# Mutating a nanobody against a Gluconobacter STAS domain

A tyrosine on a helix, with two prolines nearby, is the landmark of this site on the STAS domain-containing protein from Gluconobacter. The site also takes in a largely hydrophobic N-terminal stretch and several acidic side chains.

Target sequence: MDVLVLPEMLDTGYAVPFSELLKNEDKGFCLDGSHVARVGGLCFQLMVSAYRTAQQQNASFEIRNASDAMRESLRIMGGDFLLTAGEKA

Starting nanobody: QVQLVESGGGMVQPGGSLRLSCAASGFPFRYFAMSWVRRAPGKGPEWVSSIENAGGSALYADSVKGRFTISRDNAKNTLYLQMNSLKPEDTALYYCAKTKTARNIKNADWGQGTQVTVSS

A model of the two together, with the target as the first chain:
């Protein structure tokens, strides 16, 4: 499983490249969030879409090394499930 | 469109050094992992090294660890490969590749390559 390293700003400028990077992943998704300082709404929705795709394909979704800023942004947006998905219950 | 132009190849003796460059354009370079891949005469592509989009982490094939260093300058849209202690088995056409993640060269965009020849 290759790890996609997220840039500092998950804003509108990243949304199209991010969509490209997430397409056609049949091995699941692994994102590194160590550099993330901001999560915008479009990139948040792209992560939710990737999570749902992984579930449909019975594949994994994981965010590794999420920064404090990323964790807080996701909690505010109702996306806590993205942070725990790789840990599975 | 995606353009990758490699340079810096040449002929060197065993133990010598070369620095390869790859000028990238036509895409937002800083968002993509970049890789070096080589093709020796009569052989298929062999992954050499990858560097993540932020430049903080790099991976190397076992055959080049300790001798090769990958780096990138996102302000200049340029990828580099410093090759030290070159061996005859490093002789190959070296390609710069735009990849989705480090090490993953599936569906990569490629340059035309730069030739490295190591011989006495």
């Amino acid at each position: 499983m290759d790890v996609l390293v997220l840039p500092e700003m998950l804003d509108t400028g990243y949304a199209v490249p991010f969509s490209e990077l997430l397409k056609n992943e049949d091995k699941g998704f692994c994102l590194d969030g160590s550099h993330v300082a901001r999560v915008g709404g479009l990139c948040f929705q792209l992560m939710v879409s990737a999570y749902r795709t992984a579930q449909q394909q019975n594949a994994s979704f994981e965010i590794r090394n999420a920064s404090d800023a990323m964790r807080e942004s996701l909690r505010i947006m109702g996306g806590d499930f993205l942070l725990t998905a790789g840990e599975k219950a | 469109q995606v353009q990758l132009v490699e340079s810096g190849g040449g002929m060197v003796q065993p133990g010598g050094s070369l620095r390869l460059s790859c000028a990238a354009s036509g895409f937002p370079f800083r968002y993509f992992a970049m890789s070096w891949v080589r093709r020796a005469p009569g052989k298929g592509p062999e992954w050499v090294s990858s560097i993540e989009n932020a430049g903080g982490s790099a991976l190397y094939a076992d055959s080049v660890k300790g001798r090769f260093t990958i780096s990138r300058d996102n302000a200049k849209n340029t990828l580099y490969l410093q090759m030290n202690s070159l061996k005859p088995e490093d002789t190959a056409l070296y390609y710069c590749a735009k990849t989705k993640t480090a090490r993953n060269i599936k569906n990569a965009d490629w340059g035309q390559g730069t030739q490295v020849t190591v011989s006495s």

All structures and binding changes here are computed, not measured in the lab. Numbering is sequential along each chain rather than by an antibody scheme. Each step mutates the parent, meaning the best binder so far.

In the starting model, the binder's CDR1 covers the target helix around Y14 and P17, CDR2 sits at target V5, and CDR3 reaches target D2 and E20.

## Step 1: K98→S/A102→G/R103→N

With K98→S/A102→G/R103→N in place, the binder is predicted to bind far worse. In the parent's CDR3, K98 forms a salt bridge with target E20, while A102 and R103 only graze target D2. The variant cannot be placed reliably. Losing the charge pair is a plausible cause, though the mutations are not tested separately.

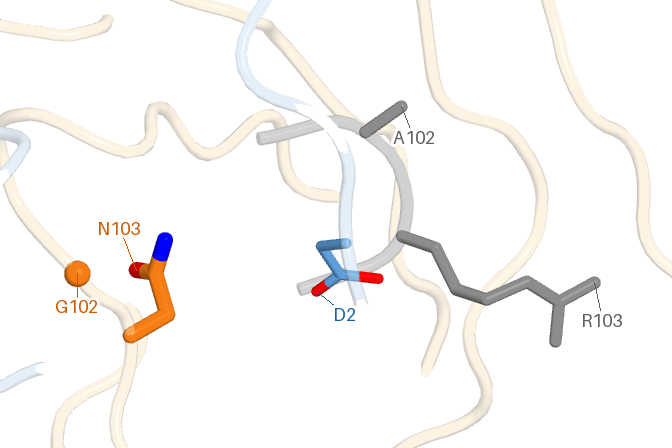
R103→N and A102→G are overlaid on the parent's pose near target D2, with old side chains gray, new ones orange and target residues blue. Dashes in these pictures mark polar contacts in a single prediction; the text counts only contacts that most of the models share.

## Step 2: F32→N/T101→I/N104→V

F32→N/T101→I/N104→V appears strongly detrimental to predicted binding. F32 in CDR1 rests against target P17, E20 and L21, while T101 and N104 in CDR3 both hydrogen-bond to target D2. The mutations put an amide at a mostly hydrophobic patch and hydrocarbon beside a carboxylate. Either mismatch could explain why no dependable complex emerges.

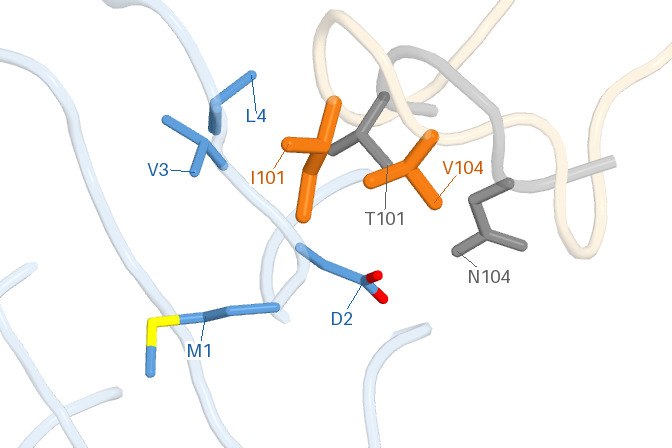
T101→I and N104→V are shown with target M1, D2, V3 and L4.

## Step 3: E52→S

According to the structural model, E52→S greatly decreases binding. E52 in CDR2 lies against target V5, and with serine the binder's placement becomes uncertain. Serine may be too short to reach the valine, but that contact alone hardly explains so large an effect.

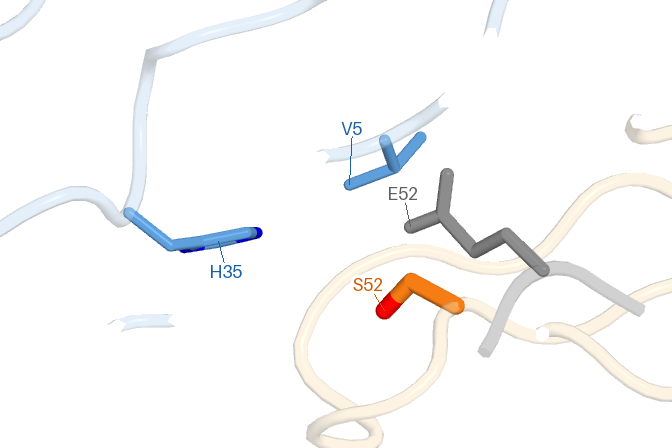
E52→S is shown with target V5 and H35.

## Step 4: N53→I

The outcome of N53→I is a predicted gain in binding. N53 in CDR2 touches target V5 and hydrogen-bonds to its backbone, whereas isoleucine leans on target P7. Covering the proline ring with hydrocarbon seems to outweigh losing both that bond and binder T101's contact with target L4. This variant becomes the parent.

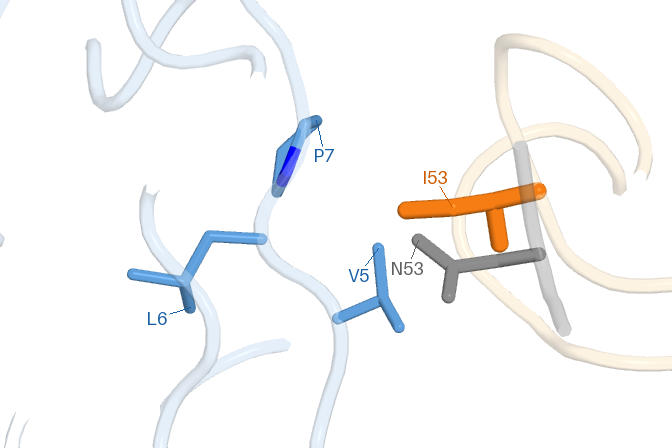
N53→I is shown with target V5, L6 and P7.

## Step 5: F32→S/E52→L/T101→N

With F32→S/E52→L/T101→N, the binder is expected to bind far worse, and its position is unresolved. Serine removes the CDR1 ring covering target P17, E20 and L21, while the other mutations alter CDR2 at target V5 and CDR3 at target D2. With all three loops changed, no single mutation can take the blame.

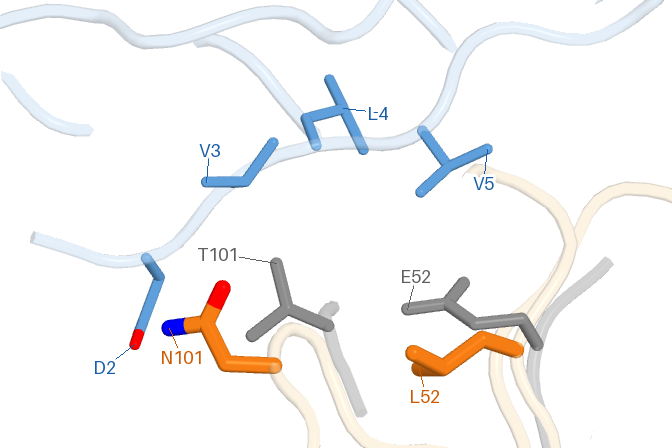
T101→N and E52→L are overlaid on the parent's pose beside target D2 through V5.

## Step 6: E52→Y/K98→N/N104→K

E52→Y/K98→N/N104→K appears very harmful to modelled binding, leaving no trustworthy arrangement. Tyrosine adds bulk at target V5, asparagine cannot keep the salt bridge to target E20, and lysine replaces a hydrogen-bond partner of target D2. Lysine could in principle pair with that aspartate, but any such benefit fails to rescue the combination.

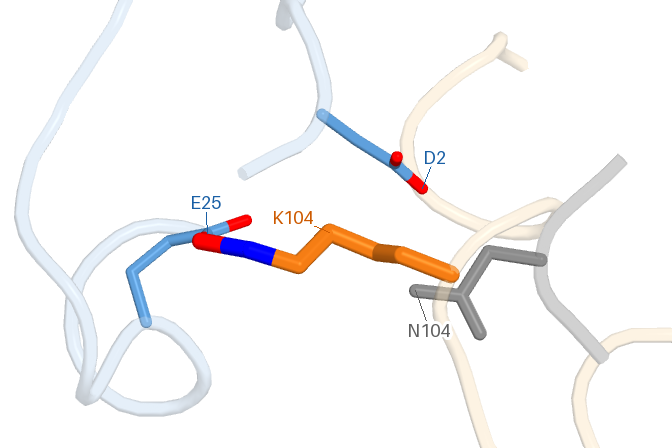
N104→K is shown with target D2 and E25.

## Step 7: E52→F

In the model, E52→F sharply decreases binding, and the binder finds no clear seat. If E52 only supplied hydrophobic contact with target V5, phenylalanine might substitute. Since serine also fares badly, glutamate's particular shape or charge probably matters, though the contacts do not reveal which.

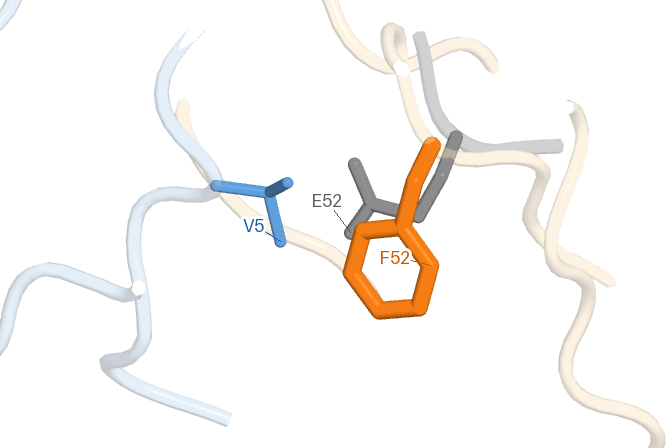
E52→F is shown with target V5.

## Step 8: Y31→V/F32→M/K100→Q

The outcome of Y31→V/F32→M/K100→Q is a large predicted loss of binding. In the parent, Y31 nestles among target P7, G13, Y14 and P17, with F32 alongside on the helix. K100 in CDR3 touches target L21 and hydrogen-bonds to the backbone of target K23. The variant's geometry is unreliable, perhaps because both CDR1 rings go, although losing the lysine may contribute.

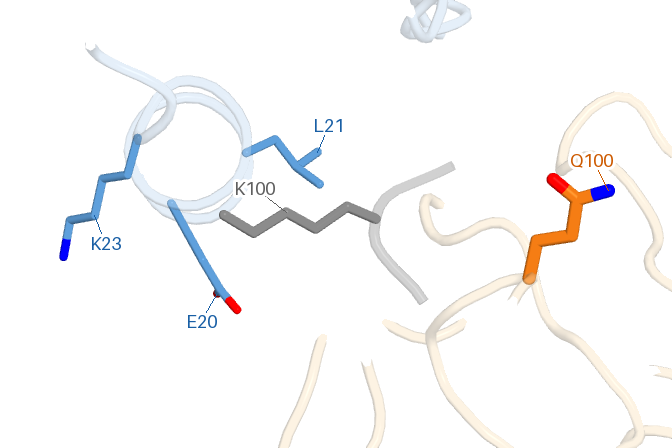
K100→Q is overlaid on the parent's pose with target E20, L21 and K23.

## Step 9: Y31→K

With Y31→K alone, the binder is predicted to bind far worse and has no convincing placement. Target P7, G13, Y14 and P17 form an uncharged surface suited to a flat aromatic ring. Lysine probably covers it poorly and brings a charge that is costly to bury.

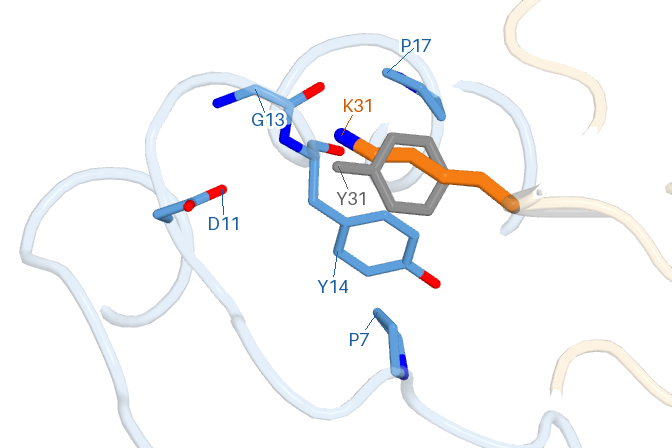
Y31→K is overlaid on the parent's pose among target P7, D11, G13, Y14 and P17.

## Step 10: Y31→R/A54→N/T101→K

Y31→R/A54→N/T101→K appears highly detrimental to computed binding. In the parent, A54 in CDR2 merely brushes target H35, and T101 touches target D2. The new contacts are too uncertain to read. Losing the binder's ring beside target Y14 would fit step 9, but arginine's effect is not isolated.

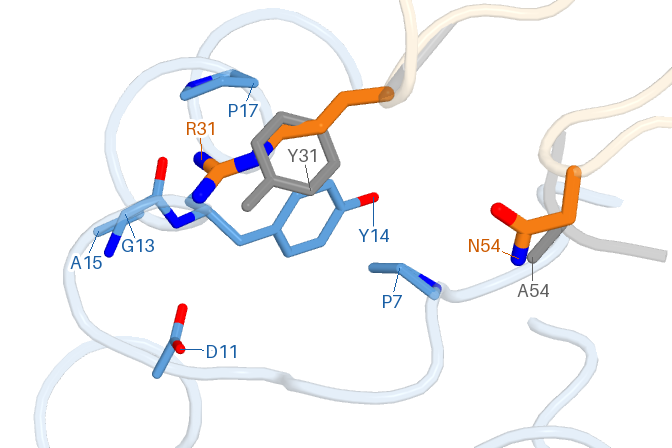
Y31→R and A54→N are overlaid on the parent's pose, with target residues including P7, Y14 and P17.

## Step 11: P28→V/Y31→I/I53→T

According to the model, P28→V/Y31→I/I53→T greatly decreases binding and leaves the complex ill-defined. All three positions meet target prolines: binder P28 touches P17, binder I53 touches P7, and binder Y31 spans both. Isoleucine at 31 is hydrophobic but not flat, and threonine at 53 is smaller and more polar, so poorer coverage is a reasonable guess.

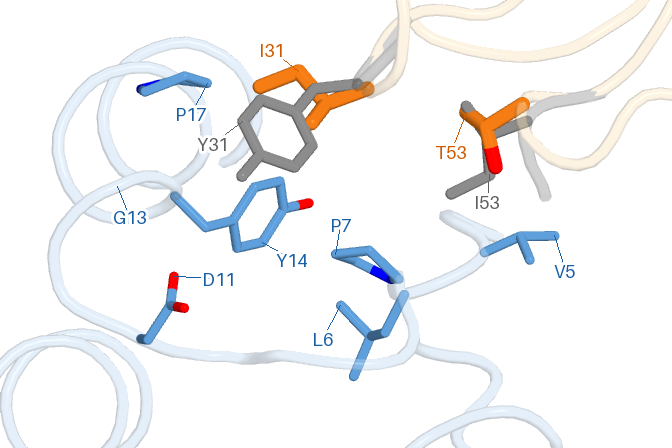
Y31→I and I53→T are overlaid on the parent's pose, with target residues including V5, P7, Y14 and P17.

## Step 12: P28→L/S57→K/T101→Y

The result of P28→L/S57→K/T101→Y is a gain in predicted binding. L28 keeps CDR1's contact with target P17, and position 57 in CDR2 has no stable partner before or after. Where T101 touches only target D2, Y101 lies along target D2, V3, L4 and E25 and hydrogen-bonds to E25. That reach makes tyrosine the likeliest contributor, though it is not tested alone. All three mutations carry forward.

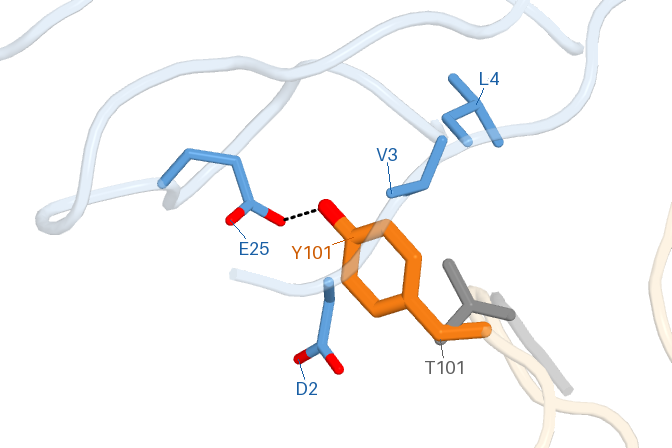
T101→Y is shown with target D2, V3, L4 and E25.

## Step 13: I53→V/Y101→T/K106→D

With I53→V/Y101→T/K106→D in place, the binder is expected to bind worse. The parent's I53 now spans target V5, L6 and P7, but valine reaches only P7. Threonine at 101 still meets target D2, V3 and L4 and hydrogen-bonds to D2, but loses E25. Position 106 in CDR3 makes no lasting contact either way, so the shorter side chains at 53 and 101 are the main suspects.

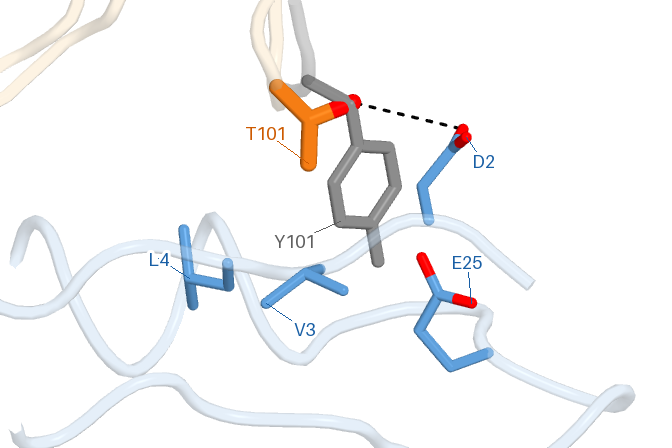
Y101→T is shown with target D2, V3, L4 and E25.

## Step 14: G56→D

G56→D appears beneficial to predicted binding. Glycine at this CDR2 position has no consistent partner, while aspartate hydrogen-bonds to target H35. A carboxylate is a good acceptor for a histidine NH, and the bond apparently outweighs binder I53 losing touch with target L6. D56 joins the parent.

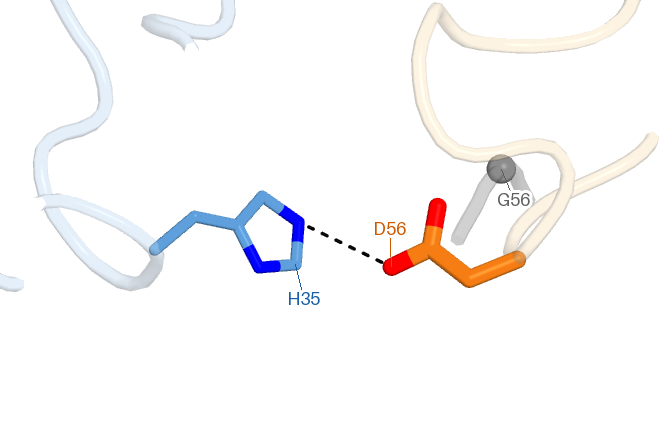
G56→D is shown with target H35.

## Step 15: I53→Y

The model indicates that I53→Y greatly decreases binding. Tyrosine keeps target P7 and gains a hydrogen bond to the backbone of target L6, but gives up V5. Binder E52 also loses target V5, and binder D56 loses its bond to target H35. The larger ring probably displaces CDR2.

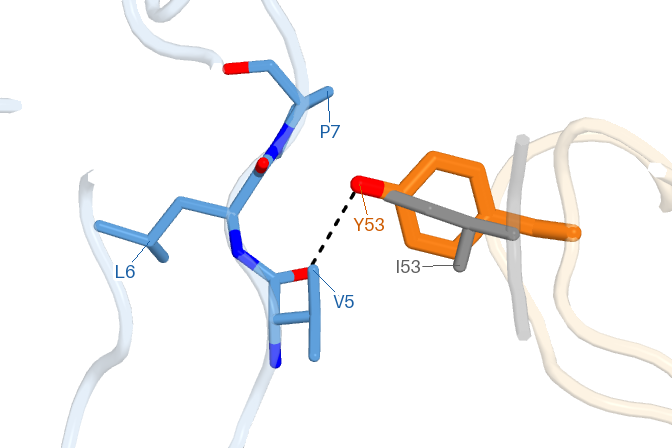
I53→Y is shown with target V5, L6 and P7.

## Step 16: Y101→W

The outcome of Y101→W is a large loss of predicted binding. Tryptophan still lies along target D2, V3 and L4, but the hydrogen bond to target E25 disappears. This suggests that tyrosine's hydroxyl matters, although the bulkier indole may also fit less well.

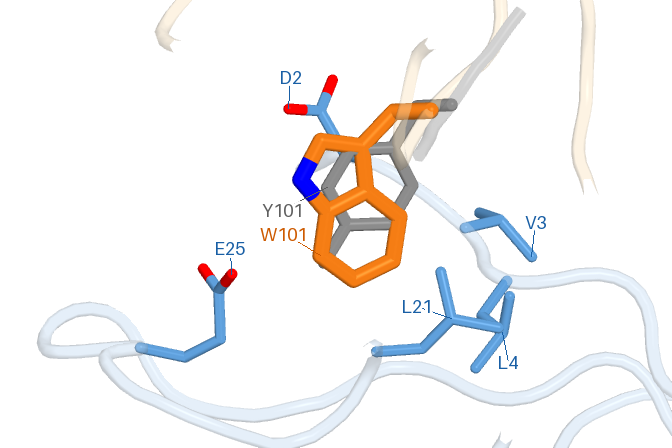
Y101→W is shown with target D2, V3, L4, L21 and E25.

## What this target wants from a binder

The best design is the one from step 14, carrying P28→L/N53→I/G56→D/S57→K/T101→Y. Its interface is modelled with confidence, and it is predicted to bind far better than the starting nanobody.

Final sequence: QVQLVESGGGMVQPGGSLRLSCAASGFLFRYFAMSWVRRAPGKGPEWVSSIEIAGDKALYADSVKGRFTISRDNAKNTLYLQMNSLKPEDTALYYCAKTKYARNIKNADWGQGTQVTVSS

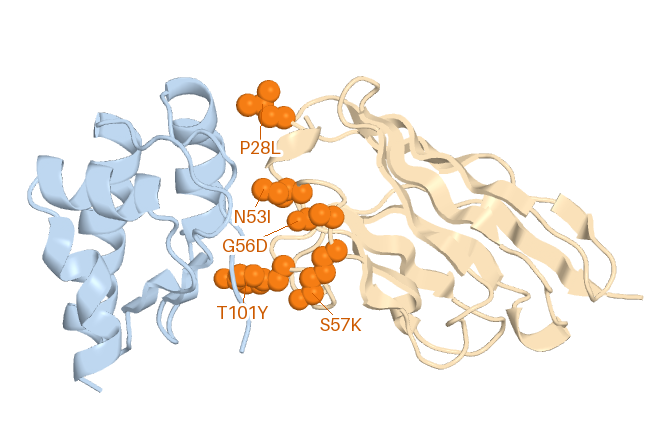
The final complex has the target in pale blue and the binder in pale orange, with side chains that differ from the start as orange spheres.

In CDR1, the predictions favor aromatic rings at 31 and 32, covering target P7 and the helix from G13 to L21. The evidence is firmer for Y31, since F32 only changes alongside other residues. Proline or leucine at 28 can meet target P17.

In CDR2, they favor glutamate at 52 against target V5, isoleucine at 53 over target V5 and P7, and aspartate at 56 for target H35.

In CDR3, they favor tyrosine at 101, which lies along the target's N-terminus and bonds to its E25. The best model also pairs binder K98 with target E20, binder N104 with target D2, and binder K100 with target E25 and the backbone of L21 and K23. None of those three binder residues is tested alone.

The predictions argue against lysine at 31, serine or phenylalanine at 52, tyrosine at 53 and tryptophan at 101. Extra size seems to help only when a side chain reaches a new partner without costing its neighbors their hold.